The target is a DinB-like domain-containing protein. Its binding site is largely helical, with a nearby strand and loops that include the C-terminal tail. The starting design was an 88-residue minibinder. All structures and binding outcomes described here were computed, and none came from an assay.

Target sequence: MFVPSALNQVKIAIDTSIQILNQYTESDLKIKPIESKRSLFEMCTHLSLIFHADLLILNGITEKDLHTFYIEQTPETITQIQQTMIQGYDLLSKTFLSYSNEELAEIMTAYWGISYSRFEWLLEIVAHFYHHRGQIHILLCEHIKDPSIPLFE

Starting binder sequence: SDFFDDFDEDFFRRFLRRFLDDGDPDPRDLFLFIIGAELGFYYYYNNGDREAAIEEYVDFAGFSEEKAEAIRAAFYNDFDDFFFDFFE

In silico complex, binder last:
């Protein structure tokens, strides 16, 4: 019931994030809008990996192996960021549409000890992506330019 | 606090539990859940001013006036204490 709705909302976030990134160059994104933190480019690479990383987390990846995943898989260009988002969404969508209602109710535990059902993990992934999109979007608007992309259509 | 770290688990648990206490979320609850998740950094960026955060978000996000009023109605009330305290 709610799995297709949650995936549709993530698809909107992906499509709009791709459109937002089309408005900037890598050079634009190399700034650090908050001096002691990641550059905007680094924030965008993190955004692009959320689906892959969170799927690994809910399926029991260790903290060490997750760190290795980030080291090995971080995109290096805007095009790679966009491709990674698309591939991550396709994996997320295929994975969650394959679960029965019984499987969606199964409890999965992250390496730091927190447990959610698979359905609750999907909601975590949706929230996680939108949180970082919001972070990136306001920083783009305030520090570079408003991309003029409606965030929900 | 540091909003550039990975997504905070304690925030998500409290946020999720608020919307699942009465059973499965309906489409409106899912939309509000998503807006709340995205709005969080606007709260930090606006120095904890909830109304300023909501107004800036509505302005930059490009919502129609109808959607903007719905977001104001949902987030000027009880939801803001649950959500915004987390992003100190």
């Amino acid at each position: 019931m709610f799995v297709p709705s949650a995936l549709n909302q993530v698809k909107i976030a992906i499509d709009t994030s791709i459109q937002i990134l089309n408005q900037y160059t890598e050079s634009d994104l190399k700034i650090k809008p908050i001096e002691s933190k990641r550059s905007l480019f680094e924030m965008c690479t993190h955004l692009s990996l959320i689906f892959h990383a969170d799927l690994l987390i809910l399926n029991g990846i260790t903290e060490k192996d997750l760190h290795t995943f980030y080291i090995e898989q971080t995109p290096e260009t805007i095009t790679q960021i966009q491709q990674t988002m698309i591939q991550g969404y396709d994996l997320l969508s295929k994975t969650f549409l394959s679960y029965s209602n019984e499987e969606l109710a199964e409890i999965m535990t992250a390496y730091w000890g927190i447990s959610y059902s698979r359905f609750e993990w999907l909601l975590e992934i949706v929230a996680h992506f939108y949180h970082h999109r919001g972070q990136i979007h306001i920083l783009l608007c305030e520090h570079i330019k408003d991309p003029s992309i409606p965030l929900f259509e | 606090s540091d909003f550039f770290d990975d997504f905070d688990e304690d925030f998500f648990r409290r946020f999720l539990r608020r919307f699942l206490d009465d059973g499965d979320p309906d489409p409106r609850d899912l939309f509000l859940f998503i807006i709340g998740a995205e709005l969080g950094f606007y709260y930090y960026y606006n120095n904890g001013d909830r109304e300023a955060a909501i107004e800036e978000y509505v302005d930059f996000a490009g919502f129609s006036e109808e959607k903007a009023e719905a977001i104001r109605a949902a987030f000027y009330n009880d939801f803001d204490d649950f959500f915004f305290d987390f992003f100190e």

Each design introduced substitutions into the template, the best binder up to that point, and was compared with it.

## Design 1

The complex bearing Tyr57 to Ser was predicted to be far looser than that of the template, which was retained. Tyr57, in the binder's third helix, had only grazed target Leu151 and Phe152, yet the serine variant could not be placed reliably. Such slight contacts do not explain the loss; the aromatic ring may have supported the binder's own fold.

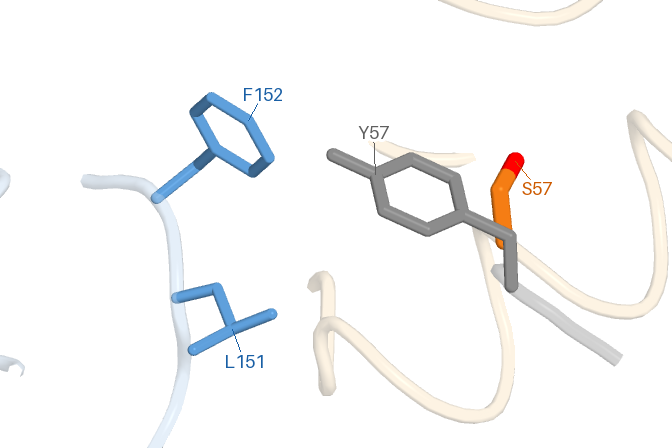
Tyr57 to Ser, with the old side chain in gray, the new one in orange and target Leu151 and Phe152 in blue. Only one of the repeated predictions is pictured each time, with dashes for its possible hydrogen bonds; the discussion ignores those that don't recur across predictions.

## Design 2

Gly62 to Arg was evaluated as a gain in predicted binding. The loop glycine had made no lasting contact, whereas arginine formed a salt bridge with target Asp146 and lay against Ser148 and Pro150. Its length and positive charge apparently suited this acidic loop, although binder Phe4 lost contact with target Gln135. This design became the template.

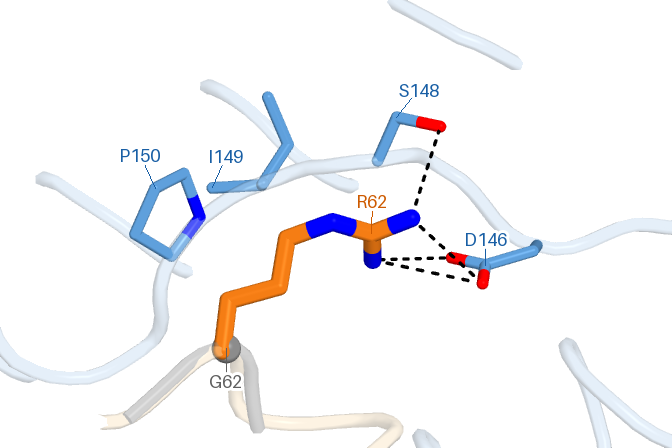
Gly62 to Arg, with target Asp146, Ser148, Ile149 and Pro150.

## Design 3

The next pair, Phe41 to His and Tyr45 to His, greatly impaired predicted binding and was discarded. Both positions lie in the binder's second helix, where the original rings had covered target Ile138 and Leu139. His41 hydrogen-bonded to target His131 and His45 to Glu142, but neither reached Leu139, and the bond from position 45 to target His143 disappeared. The new polar contacts probably could not replace the hydrophobic packing, although the two substitutions were not separated.

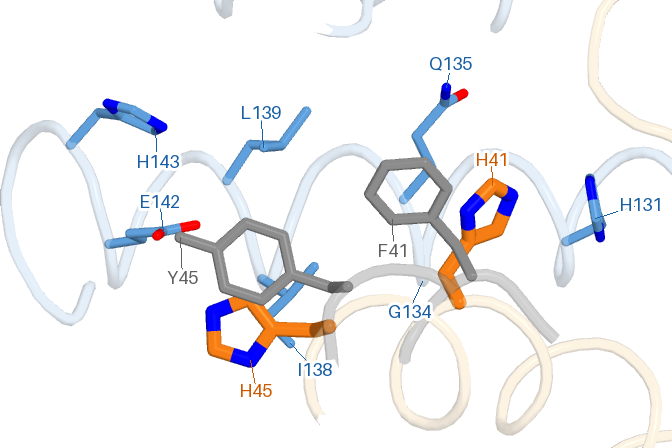
Phe41 to His and Tyr45 to His, with target residues including His131, Ile138, Leu139 and Glu142.

## Design 4

Relative to the template, the design with Asp26 to Arg and Glu38 to Asp was expected to bind about equally, and was not kept. Loop position 26 only brushed target Phe2 with either charge. In the second helix, Asp38 preserved the salt bridge to target Arg133 and the hydrogen bond to the Gly134 backbone, suggesting that a shorter acid could serve.

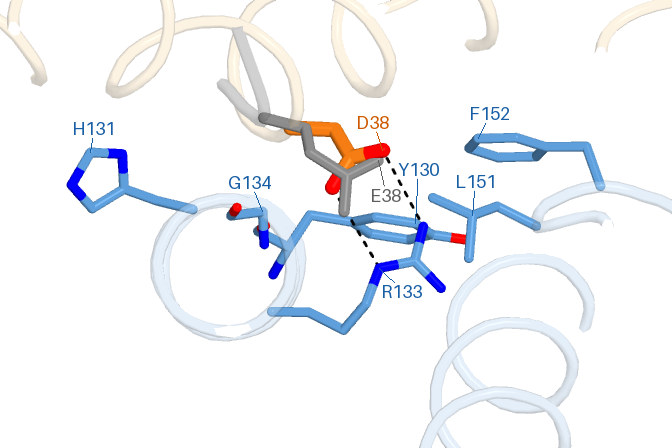
Glu38 to Asp, with target residues including Tyr130, Arg133 and Gly134.

## Design 5

The Phe3 to Tyr variant showed essentially unchanged predicted binding and was set aside. Phe3, in the binder's N-terminal loop, had rested on target Gln135, while tyrosine found no stable partner. That contact therefore appeared dispensable.

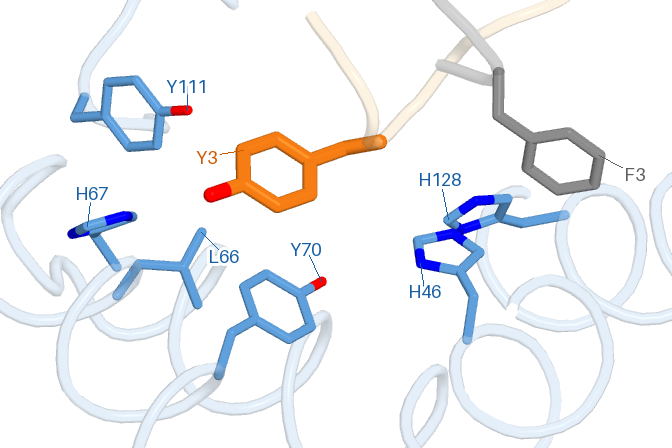
Phe3 to Tyr, with the old binder overlaid on the new pose and target residues including His46, Tyr70 and His128.

## Design 6

The predicted effect of Glu38 to Gln with Asn46 to Val on affinity was strongly detrimental, and the pair was rejected. Gln38 hydrogen-bonded to the backbone of target Tyr130 but lost the salt bridge to Arg133. In the same helix, Val46 lost asparagine's marginal contact with target Ile138, and the binder shifted position. Since aspartate had been tolerated at position 38, the missing charge was a plausible cause, though valine may have contributed.

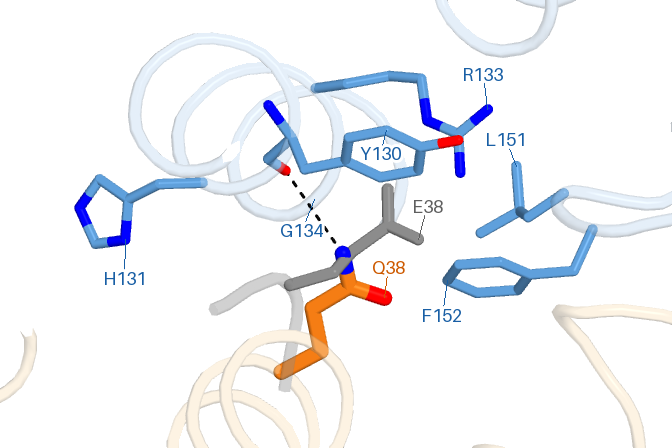
Glu38 to Gln, with target residues including Tyr130, Arg133 and Gly134.

## Design 7

With Pro25 to Glu and Ala61 to Leu, the complex was likely looser, so the template stood. Loop position 25 exchanged target Phe2 for Met1. Leu61, in the third helix, touched target Leu151 and Phe152 but lacked alanine's backbone hydrogen bond to Leu151, and binder Arg62 left target Pro150. The larger side chain may have disturbed the fit against the tail, but removing proline could also have mattered.

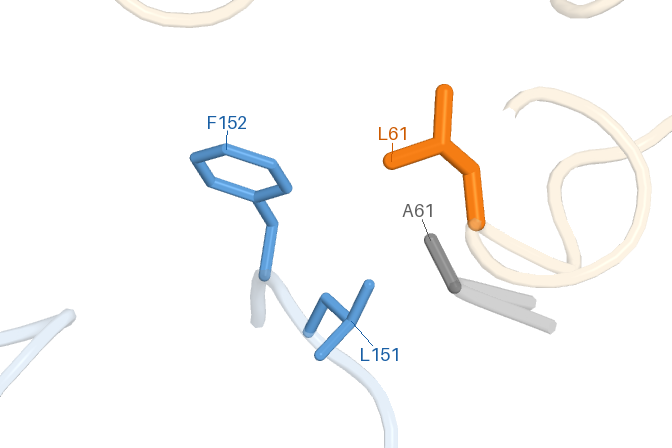
Ala61 to Leu, with target Leu151 and Phe152.

## Design 8

Asp6 to Asn with Ile35 to Ala was assessed as neutral for predicted binding and was not adopted. Loop position 6 lost a hydrogen bond to target Gln135 and only skimmed Lys37. Ala35, in the second helix, no longer reached target Phe152. Neither original contact seemed essential.

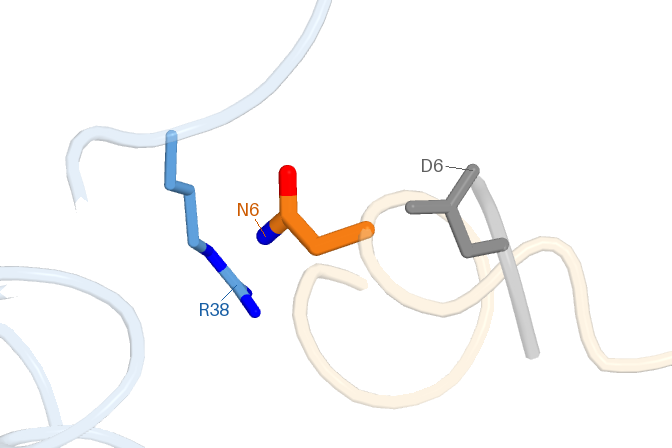
Asp6 to Asn, with the old binder overlaid on the new pose and target Arg38.

## Design 9

Phe33 to Ile made little difference to predicted binding and was not carried forward. This second-helix position kept its contact with target Ala127 but lost Leu123. A smaller hydrophobic side chain appeared sufficient, although contacts also rearranged elsewhere.

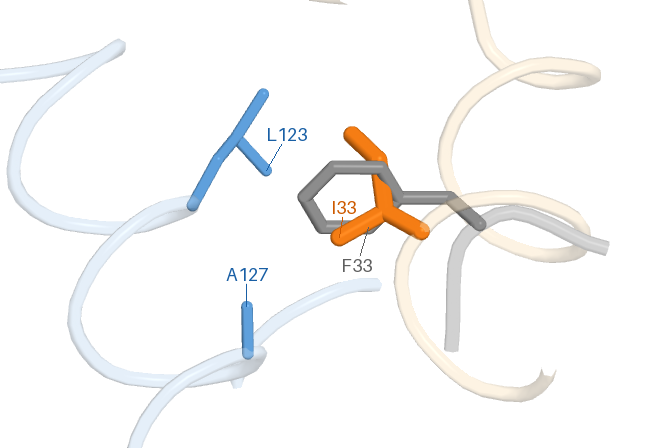
Phe33 to Ile, with target Leu123 and Ala127.

## Design 10

Compared with the template, Phe4 to Trp probably bound about the same, and it was left out. The loop phenylalanine had no consistent partner in the template, while tryptophan settled against target Glu124 and His128. The added contact brought no evident benefit, perhaps because this loop was mobile.

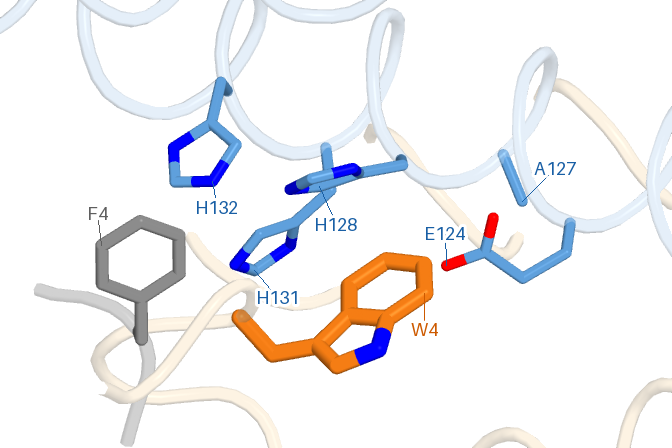
Phe4 to Trp, with the old binder overlaid on the new pose and target residues including Glu124 and His128.

## Design 11

The Phe7 to Lys variant showed similar computed binding, and the template was kept. Phenylalanine had lain against target His128 and His131, whereas lysine made no persistent contact. This again suggested that individual aromatic contacts from the N-terminal loop contributed little.

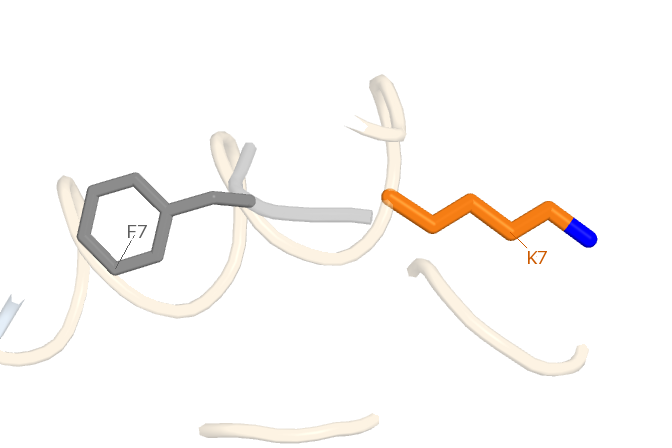
Phe7 to Lys, with the old binder overlaid on the new pose and no target residue near enough to draw.

## Design 12

The expected effect of Ala37 to Leu with Phe60 to Arg on affinity was beneficial. Leu37, in the second helix, stayed on target Ala127 but lost the backbone hydrogen bond to His131. Arg60, in the third, gave up target Ile138, retained Cys141 and formed a salt bridge with Glu142. Charge pairing may have helped, particularly as binder Glu56 lay near that same acid, but the binder also shifted and neither substitution was tested alone. Both entered the template.

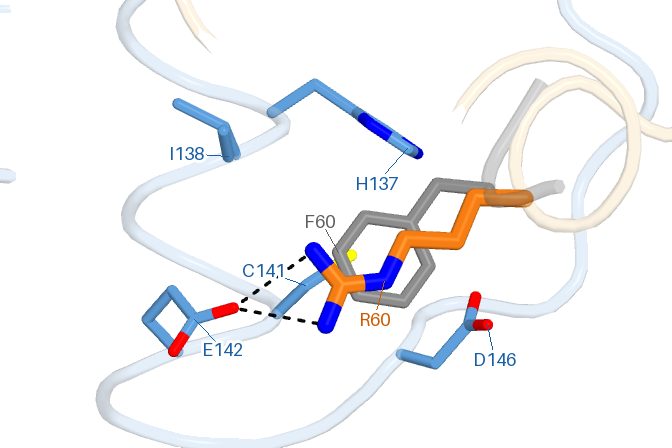
Phe60 to Arg, with target residues including Ile138, Cys141 and Glu142.

## Design 13

The complex bearing Ile35 to Pro was predicted to be much looser, and the substitution was dropped. Proline lost the contact with target Phe152, but alanine had done so without apparent cost in design 8. The likelier cause was distortion of the binder's second helix, since proline cannot donate a backbone hydrogen bond.

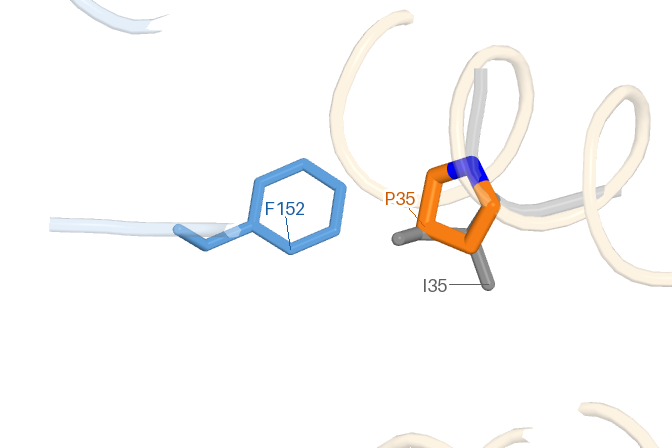
Ile35 to Pro, with target Phe152.

## Design 14

Asp6 to Ala was evaluated as a gain in predicted binding and joined the template. Neither residue held a contact at this loop position, so the effect appeared indirect. Binder Asp2 gained a salt bridge with target Lys37, and binder Phe3 settled on target Gln135 and Ile138, displacing binder Phe4 from the latter. Alanine may have let the loop adopt a more favorable arrangement.

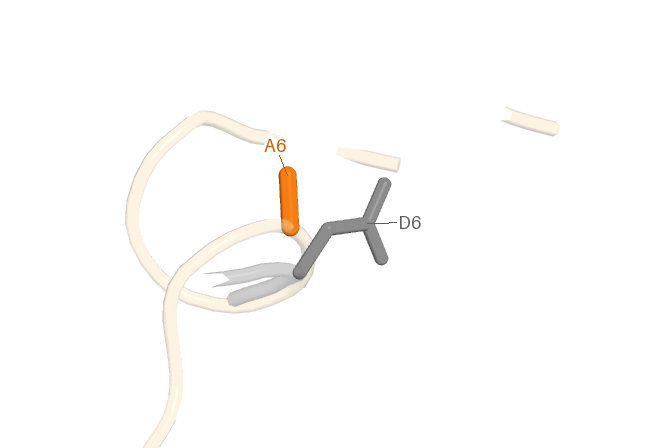
Asp6 to Ala, with no target residue near enough to draw.

## Design 15

Phe12 to Tyr left predicted binding about the same and was not retained. In the binder's first helix, both rings contacted target Glu124, Ala127, His128 and His131. Tyrosine added hydrogen bonds to Glu124 and His128, whose value may have been offset by the cost of removing water from those polar groups.

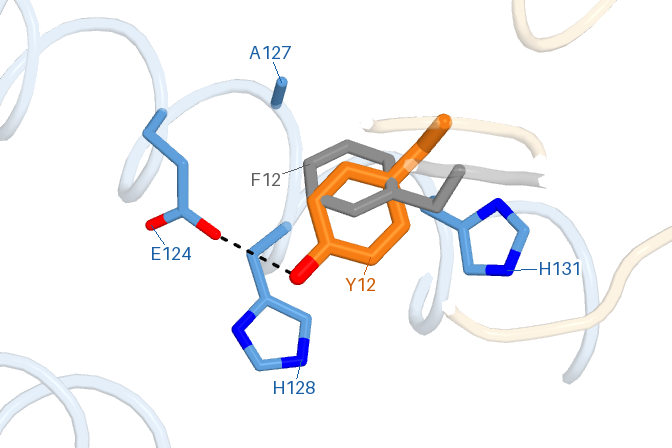
Phe12 to Tyr, with target Glu124, Ala127, His128 and His131.

## Design 16

Relative to the template, Leu16 to Phe was expected to bind comparably, and it was not adopted. This first-helix position kept target Tyr116 and Glu124 and added Leu123 and Ala127. Binder Leu20 meanwhile lost target Leu123, so the larger ring may simply have redistributed the packing.

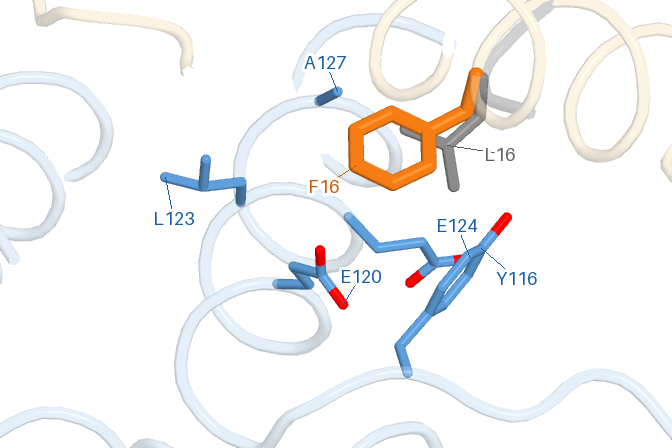
Leu16 to Phe, with target Tyr116, Glu120, Leu123, Glu124 and Ala127.

## Final design and target preferences

The best binder was design 14, carrying Asp6 to Ala, Ala37 to Leu, Phe60 to Arg and Gly62 to Arg. It was predicted to bind far better than the starting design, with a confidently modelled interface.

Final binder sequence: SDFFDAFDEDFFRRFLRRFLDDGDPDPRDLFLFIIGLELGFYYYYNNGDREAAIEEYVDRARFSEEKAEAIRAAFYNDFDDFFFDFFE

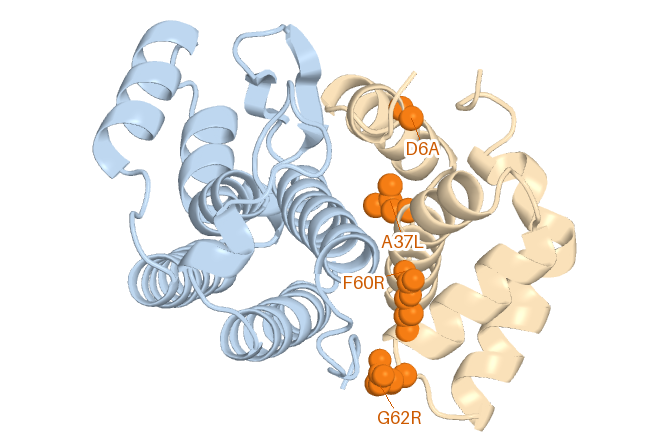
The final complex, with the target in pale blue, the binder in pale orange and side chains differing from the start as orange spheres.

The predictions favored hydrophobic coverage of the target's helical face. Binder Phe41 and Tyr45 covered the area around target Ile138, while binder positions 12, 16, 20, 33 and 37 covered the stretch around target Leu123 and Ala127, where several aromatic or aliphatic alternatives were tolerated. Binder Phe31, Ile34 and Phe63 met target Phe152, although these positions were never varied.

Around this packing, the predictions favored complementary charges: arginine at binder position 62 for target Asp146 and, with less certain attribution, arginine at 60 for target Glu142 and an acid at 38 for target Arg133. They also favored keeping binder Tyr57, keeping the backbone bond from binder Ala61 to target Leu151, and using alanine rather than aspartate at binder position 6. They disfavored proline within the second helix and paired histidines at positions 41 and 45. Extra hydrogen bonds or larger rings did not by themselves improve predicted binding.